# Side-chain replacements in a nanobody against a Hydrogenophaga protein

Target, a tetrapyrrole biosynthesis glutamyl-tRNA reductase dimerisation domain-containing protein from Hydrogenophaga: MTESELDPRRLRQVVAPAVDAVCAHRMACGRTPDREQLTAIREALEDHVLQALQQVDLTVMPRDWSWERAAEAFAAELAEVLMKQR

Starting nanobody: DVQLVESGGGLVQAGGSLGLSCAASGTFSVALLMGWYRQAPGKQREMVATSLTPSLTLYADSAKGRFTISRDNAKNTVYLQMNSLKPEDTAVYYCNYIIYGRGGPIPNYWGQGTQVTVSS

Here is the predicted structure of the unmutated complex.
Amino acid sequence: MTESELDPRRLRQVVAPAVDAVCAHRMACGRTPDREQLTAIREALEDHVLQALQQVDLTVMPRDWSWERAAEAFAAELAEVLMKQR
Amino acid sequence: DVQLVESGGGLVQAGGSLGLSCAASGTFSVALLMGWYRQAPGKQREMVATSLTPSLTLYADSAKGRFTISRDNAKNTVYLQMNSLKPEDTAVYYCNYIIYGRGGPIPNYWGQGTQVTVSS
Repeated sequence: MTESELDPRRLRQVVAPAVDAVCAHRMACGRTPDREQLTAIREALEDHVLQALQQVDLTVMPRDWSWERAAEAFAAELAEVLMKQR
Repeated sequence: DVQLVESGGGLVQAGGSLGLSCAASGTFSVALLMGWYRQAPGKQREMVATSLTPSLTLYADSAKGRFTISRDNAKNTVYLQMNSLKPEDTAVYYCNYIIYGRGGPIPNYWGQGTQVTVSS
């Protein structure tokens, strides 16, 4: 996958459910993130998902592969890691 | 640091089967991608099978129907079962992980490779 095919606005949309999950978890634990903390969470998840996507070898991907499905799955796994941190 | 160790390679007759494994050891939070690649002499490395996440598996056309990737996240181990082997499957097989460490995603970790030789 090339960077020109990756729309940052679309990546944000795909990652948003994972950000929401982390935020909801922190709210349940009495640690509701403020605006700056929420921005940091979103940017870290988007950046880490993007870095993971850049490691995928697109020359052998099947025609029906979807970077959005992969990004969603990566984001969910990373959100689980963040929610387990104290 | 993270180390990858491949095993299971060897010499097998055409039509035979071989199972490869690759275990990750070291300090990291989760393995995101676990995959198998191969490189024959004079050719470029190619993907054989990739587990992008536990729920998303991809195969090269040359592997479909013959090879099966599986992963055990508890052991940080990925497997490749190779059936109906052909001489053109002869190559060094490498495992590759994308892991999430203390400082975020860590770029491509590769094993040293394991030789698979299929005789006609």

The target site comprised two helical stretches, His48 to Gln55 and Arg69 to Val81, and the loop between them. The binder's CDR1 and CDR2 initially lay mainly against the second stretch, its CDR3 reached both, and its framework Met47 met the loop. Numbering was sequential along each chain. All structures and outcomes here were computed, not measured.

## Tyr100Arg

Introducing Tyr100Arg decreased predicted affinity relative to the starting nanobody, the first working design. In CDR3, Tyr100 had bridged target His48, Leu78 and Val81. The mutant had no reliable pose, perhaps because a charged side chain suited this largely nonpolar patch poorly.

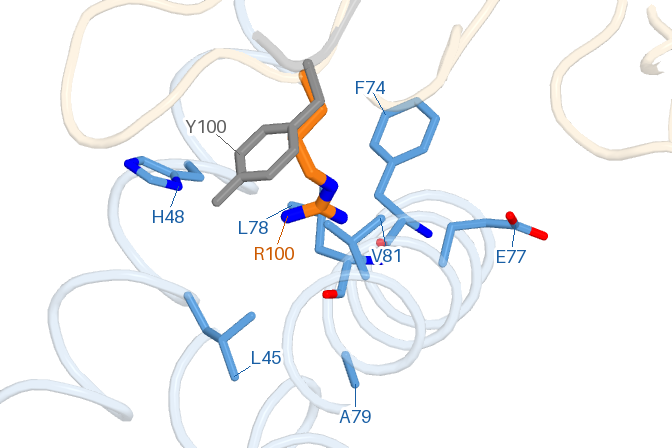
Tyr100Arg laid onto the earlier pose near target His48, Leu78 and Val81, with the old side chain gray, the new orange and target residues blue. Only one of the repeated predictions is pictured each time, with dashes for its possible hydrogen bonds; the description keeps to bonds found in a majority of the models.

## Val30Tyr/Tyr100Asn

Against the working design, Val30Tyr/Tyr100Asn was predicted to bind worse. It enlarged a CDR1 residue resting on target Val81 and put a short amide at position 100. The pose was uncertain, and neither replacement could be blamed alone.

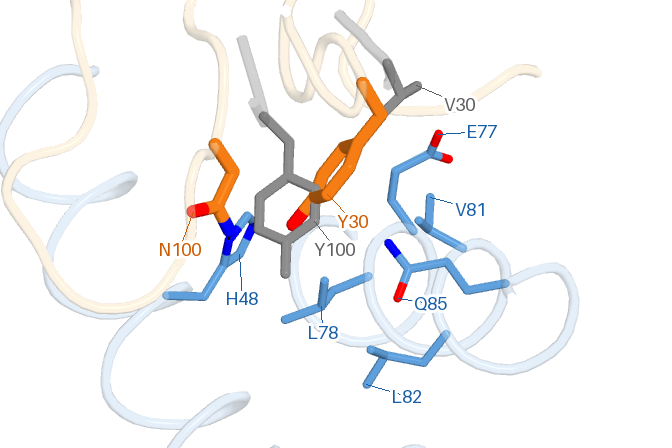
Val30Tyr/Tyr100Asn near target His48, Leu78 and Val81.

## Leu33Phe/Tyr100Arg

With Leu33Phe/Tyr100Arg, the working design remained the better predicted binder. Leu33 in CDR1 had only grazed target Val56. The mutant could not be placed reliably, as with Tyr100Arg alone.

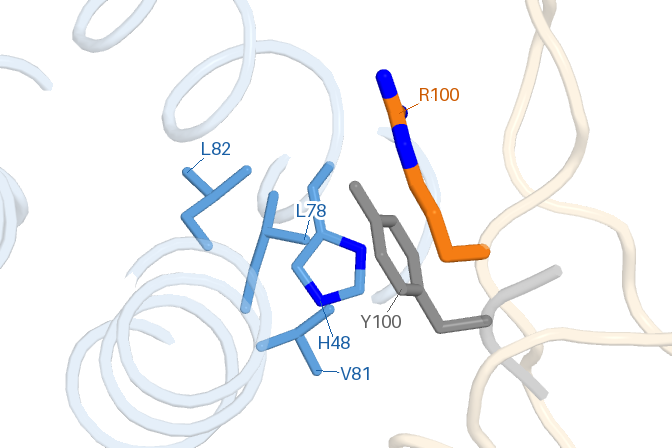
Tyr100Arg near target His48, Leu78 and Val81.

## Tyr100Gln/Asn108Lys

The Tyr100Gln/Asn108Lys mutant was expected to lose affinity. An amide replaced the ring at position 100, and a charge entered CDR3 where Asn108 had touched target Gln55. No dependable pose emerged to explain the loss.

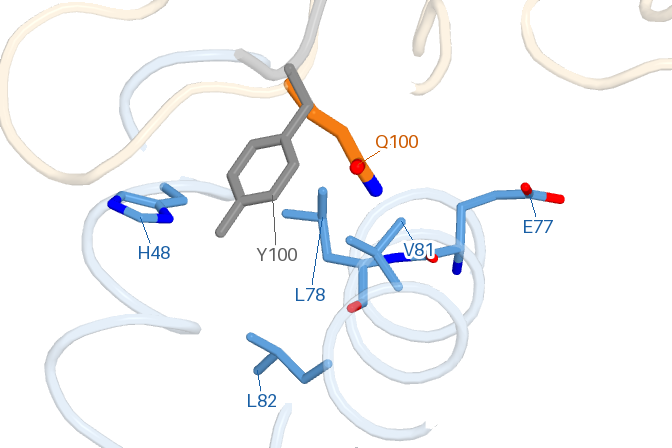
Tyr100Gln laid onto the earlier pose near target His48, Leu78 and Val81.

## Leu32Phe/Tyr100Trp

For Leu32Phe/Tyr100Trp, predicted binding moved downward. Leu32 in CDR1 had nestled against target Phe74 and Leu78. Two enlarged side chains may have crowded that surface, although the new contacts were unresolved.

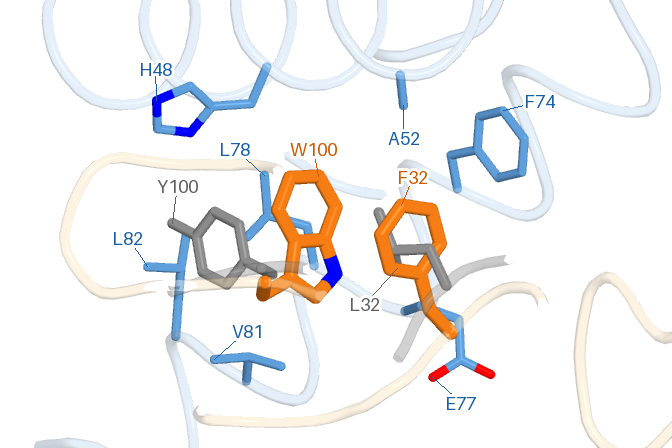
Leu32Phe/Tyr100Trp near target His48, Phe74, Leu78 and Val81.

## Leu32Asn

Introducing Leu32Asn decreased computed affinity and left the pose uncertain. Asparagine resembles leucine in shape but is polar, so target Phe74 and Leu78 probably favored a hydrocarbon partner.

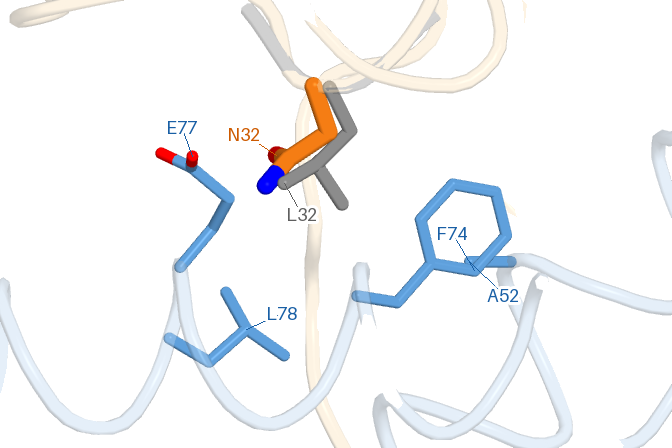
Leu32Asn laid onto the earlier pose near target Phe74 and Leu78.

## Leu32Val/Tyr100Val

Modelled binding of Leu32Val/Tyr100Val was judged worse, and the starting nanobody remained the working design. The valines were nonpolar but possibly too short to cover target Leu78 and its neighbors; no reliable pose was available to check this.

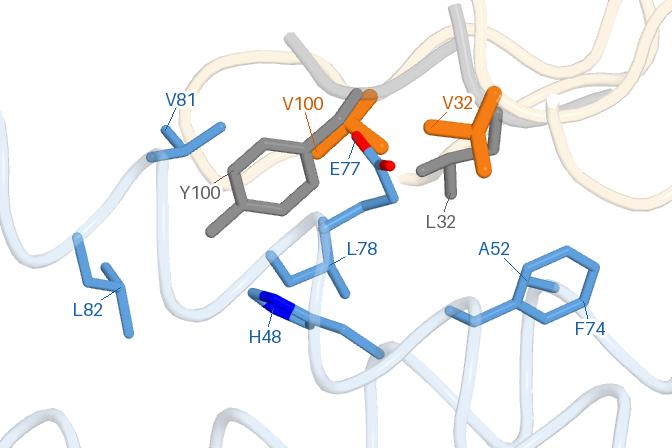
Leu32Val/Tyr100Val laid onto the earlier pose near target Phe74, Leu78 and Val81.

## Thr53Gly

Thr53Gly far outperformed the working design in predicted binding and was carried forward. In CDR2, Thr53 had pressed against target Ala73 and Phe74, whereas glycine only brushed target Glu77. Binder Leu33 now met target Phe74, framework Tyr37 reached target Val60, and framework Arg45 formed a salt bridge with target Asp57, while binder Leu58 left target Met61 and Pro62. Removing the side chain, or freeing the backbone, may have let the nanobody settle more favorably.

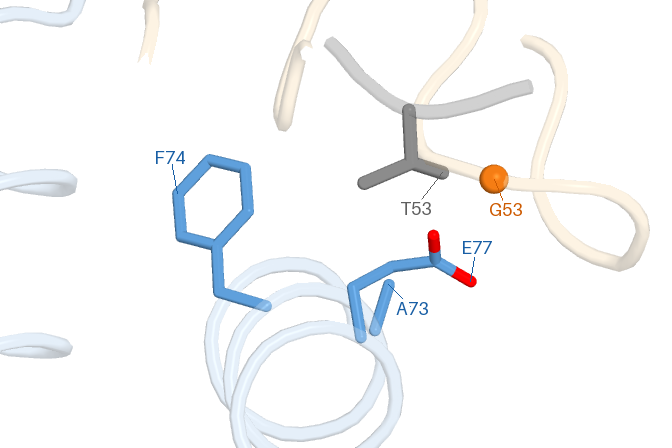
Thr53Gly near target Ala73, Phe74 and Glu77.

## Val30Pro/Ile106Met

The Val30Pro/Ile106Met mutant suffered a large loss of predicted affinity and had no dependable pose. Ile106 in CDR3 had covered target His48, Gln51 and Ala52, its backbone hydrogen-bonding to target Gln55. Flexible methionine may have loosened this fit, or proline may have distorted CDR1 beside target Val81.

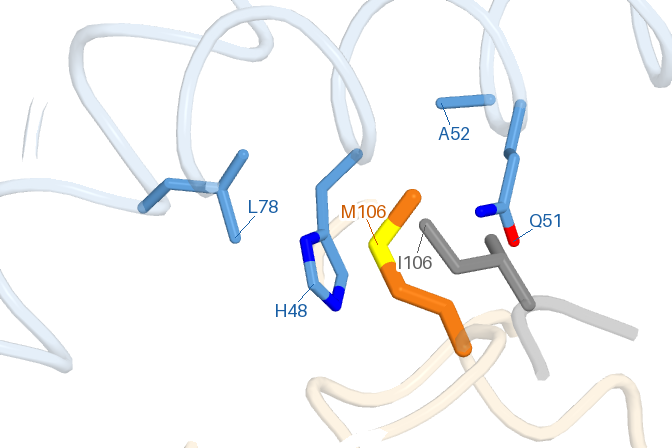
Ile106Met near target His48, Gln51 and Ala52.

## Leu32Phe

For Leu32Phe alone, predicted binding went down. The ring kept leucine's partners and added target Ala52 and Glu77. However, binder Leu33 lost target Phe74, and the binder's Arg45 salt bridge and Ile106 backbone hydrogen bond disappeared. The extra bulk seemingly disturbed the wider interface.

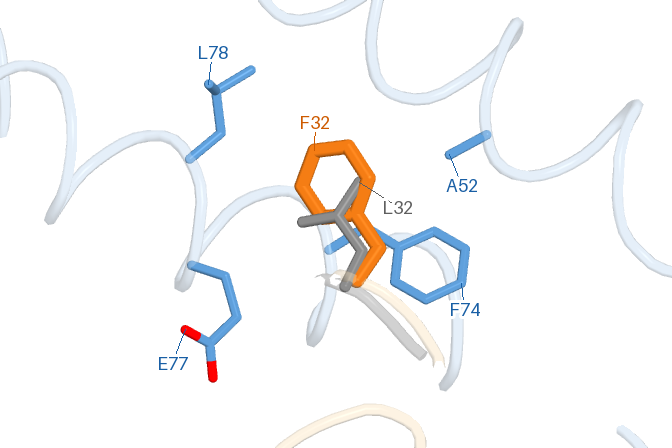
Leu32Phe near target Ala52, Phe74, Glu77 and Leu78.

## Leu52Ile

Introducing Leu52Ile increased predicted affinity, and it joined Thr53Gly in the working design. This CDR2 residue kept target Ala70 and Phe74 while trading target Trp65 for Ala73. Branching nearer the backbone may have fitted better against the helix's small alanines.

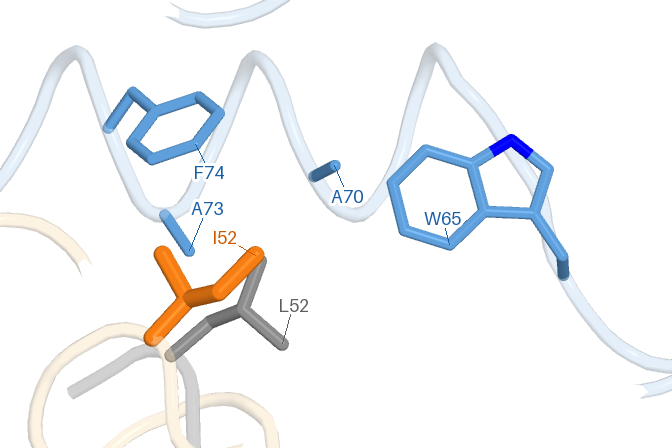
Leu52Ile near target Trp65, Ala70, Ala73 and Phe74.

## Asn108Gln

Asn108Gln was judged about equivalent in modelled binding and was not kept. Asparagine had hydrogen-bonded to the backbone of target Gln55; glutamine lay against that residue and bonded to its side chain. Binder Ile106 gained a backbone hydrogen bond to target Gln51, without evident net benefit.

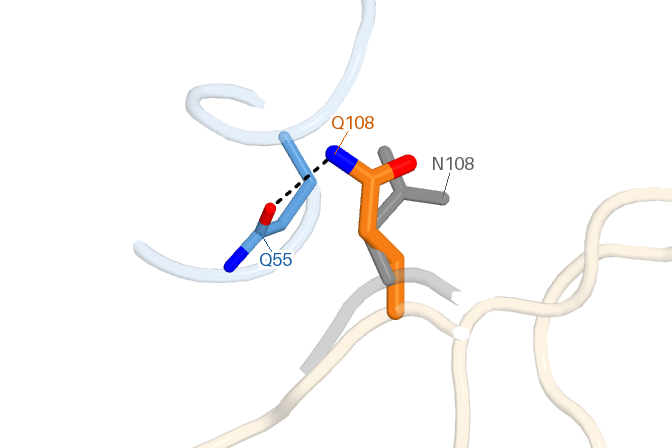
Asn108Gln near target Gln55.

## Leu33Ile/Ile106Leu

With Leu33Ile/Ile106Leu, the working design remained by far the better predicted binder. Leu33 had contacted target Phe74, and Ile106 the helix around target Gln51; the mutant's placement was uncertain. Both replacements were isomers of the originals, suggesting that shape mattered at one or both positions.

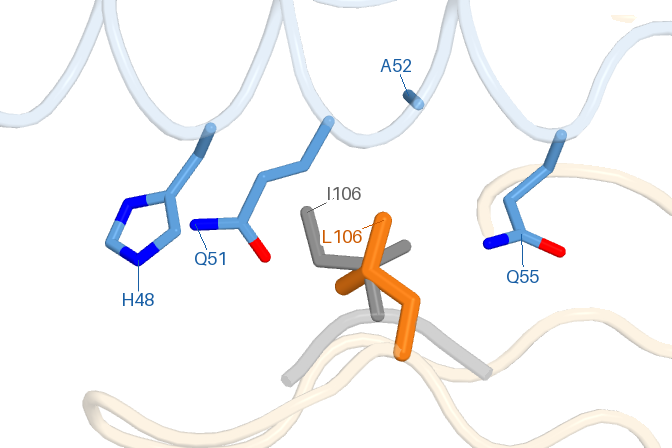
Ile106Leu near target His48, Gln51, Ala52 and Gln55.

## Leu33Thr/Ile98Tyr

The Leu33Thr/Ile98Tyr mutant was expected to lose much affinity, and it adopted a different pose. Leu33 had rested on target Phe74, and CDR3 Ile98 on target Gln55 and Val56. Both new residues instead met target Glu77, threonine through hydrogen bonds, which apparently did not compensate for the original packing.

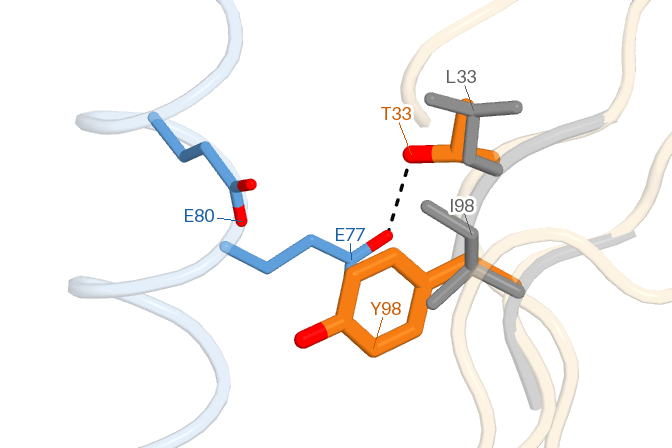
Leu33Thr/Ile98Tyr near target Glu77 and Glu80, with the old binder laid onto the new pose.

## Pro105Gly

For Pro105Gly, predicted binding showed no clear movement, and the replacement was not kept. This CDR3 proline had merely skimmed target Gln51, and glycine made no lasting contact, consistent with a peripheral position. Binder Met47 gained a contact with target Met61.

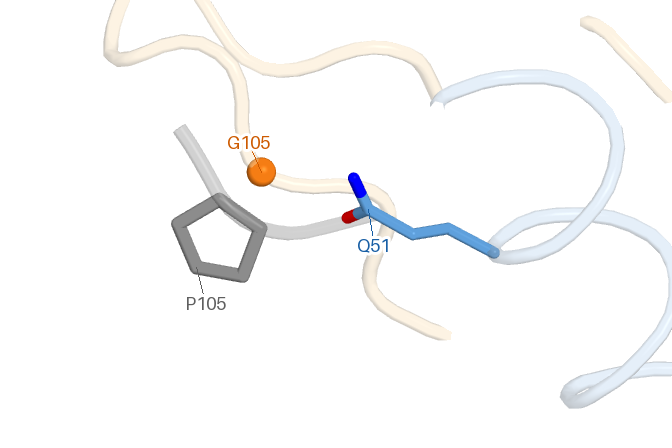
Pro105Gly near target Gln51.

## Ile98Gln

Introducing Ile98Gln decreased computed affinity. Glutamine left target Gln55 and Val56 for Ala52 and Phe74, hydrogen-bonding to the alanine's backbone, while binder Tyr37 lost target Val60. The new bond probably did not repay the loss of nonpolar contact with the target loop.

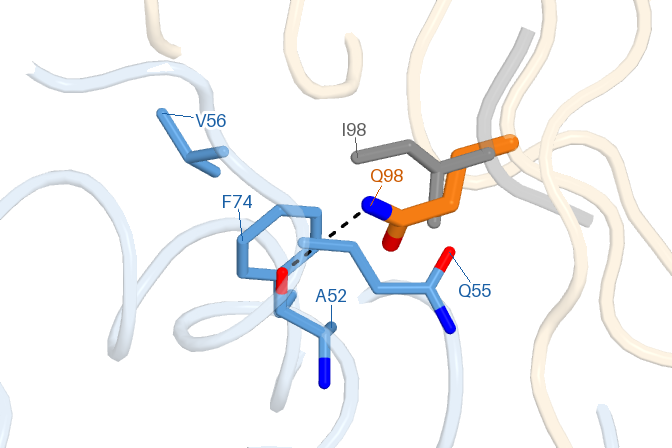
Ile98Gln near target Ala52, Gln55, Val56 and Phe74.

## Leu56Tyr/Tyr100Leu

Leu56Tyr/Tyr100Leu was judged better in predicted binding, and both replacements entered the working design. In CDR2, Tyr56 retained target Arg69 and Ala70, added target Trp65, and hydrogen-bonded to the backbone of target Ser66. Leu100 kept the nonpolar target Leu78 and Val81 but released His48, which bonded to the backbone of binder Gly104. Binder Ile52 and Leu58 gained target Trp65 and Asp64, respectively. Neither replacement was tested alone, so the credit could not be divided.

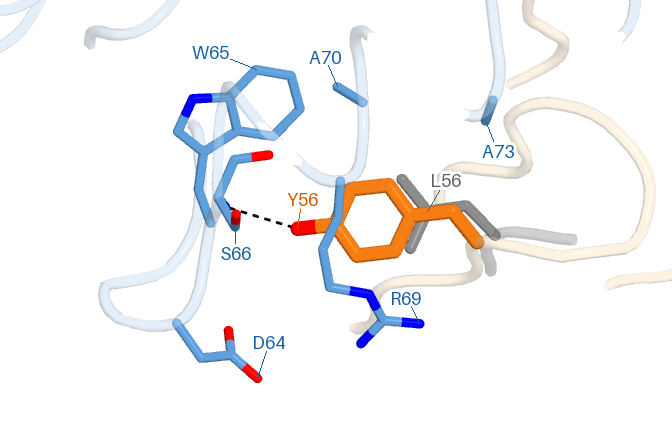
Leu56Tyr near target Trp65, Ser66, Arg69 and Ala70.

## Leu33Phe

Leu33Phe roughly matched the working design as a predicted binder and was not kept. The ring retained target Phe74 and added target Val56, while binder Tyr37 and Met47 reached target Met61. These added contacts did not explain the unchanged outcome.

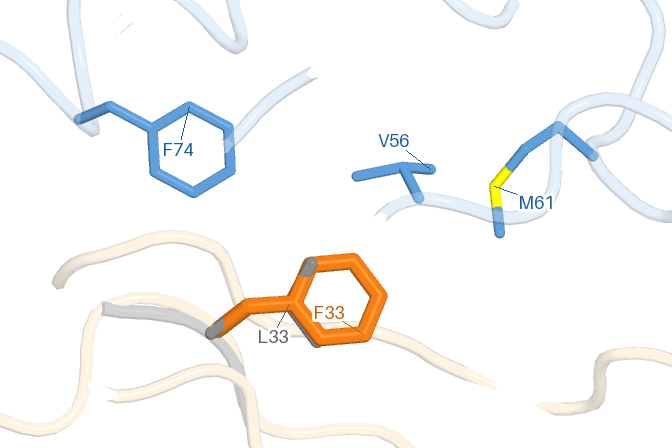
Leu33Phe near target Val56, Met61 and Phe74.

## Leu52Ile/Thr53Gly/Leu56Tyr/Tyr100Leu

The best design overall carried these four replacements and was predicted to bind far better than the starting nanobody, with a confidently modelled interface.

Final nanobody: DVQLVESGGGLVQAGGSLGLSCAASGTFSVALLMGWYRQAPGKQREMVATSIGPSYTLYADSAKGRFTISRDNAKNTVYLQMNSLKPEDTAVYYCNYIILGRGGPIPNYWGQGTQVTVSS

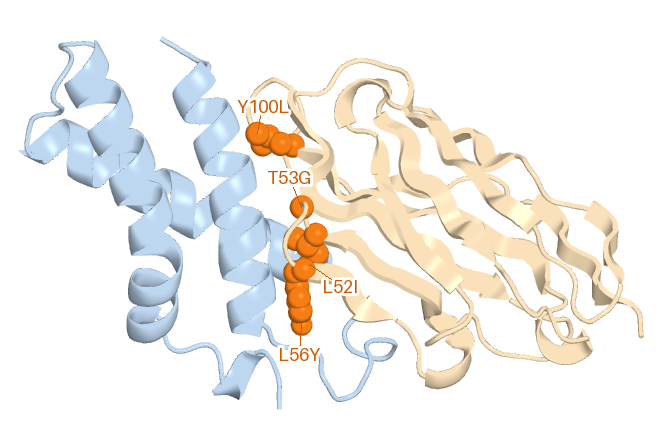
The final complex, with the target pale blue, the binder pale orange and side chains differing from the start as orange spheres.

The predictions favored a nonpolar core on target Phe74, Leu78 and Val81, supplied by binder Val30, Leu32, Leu33, Ile52 and Leu100, together with glycine at 53, which gave the largest gain. Leucine was preferred at 32 and isoleucine at 52, whereas 33 accepted leucine or phenylalanine. Tyrosine at 56, reaching the target loop, was favored jointly with leucine at 100. Along the other helix, binder Ile98 and Ile106 supplied branched hydrophobic side chains, although Ile106 was only replaced in double mutants, and either amide served at 108. Framework Tyr37 and Met47 covered target Val60, while binder Arg45 and Lys64 paired with target Asp57 and Asp64.

The predictions disfavored polar amides at binder positions 32 and 98, extra bulk at 32, and arginine at 100. Overall, they favored side chains that preserved the fit across both helices and the loop over those that added local contacts at its expense.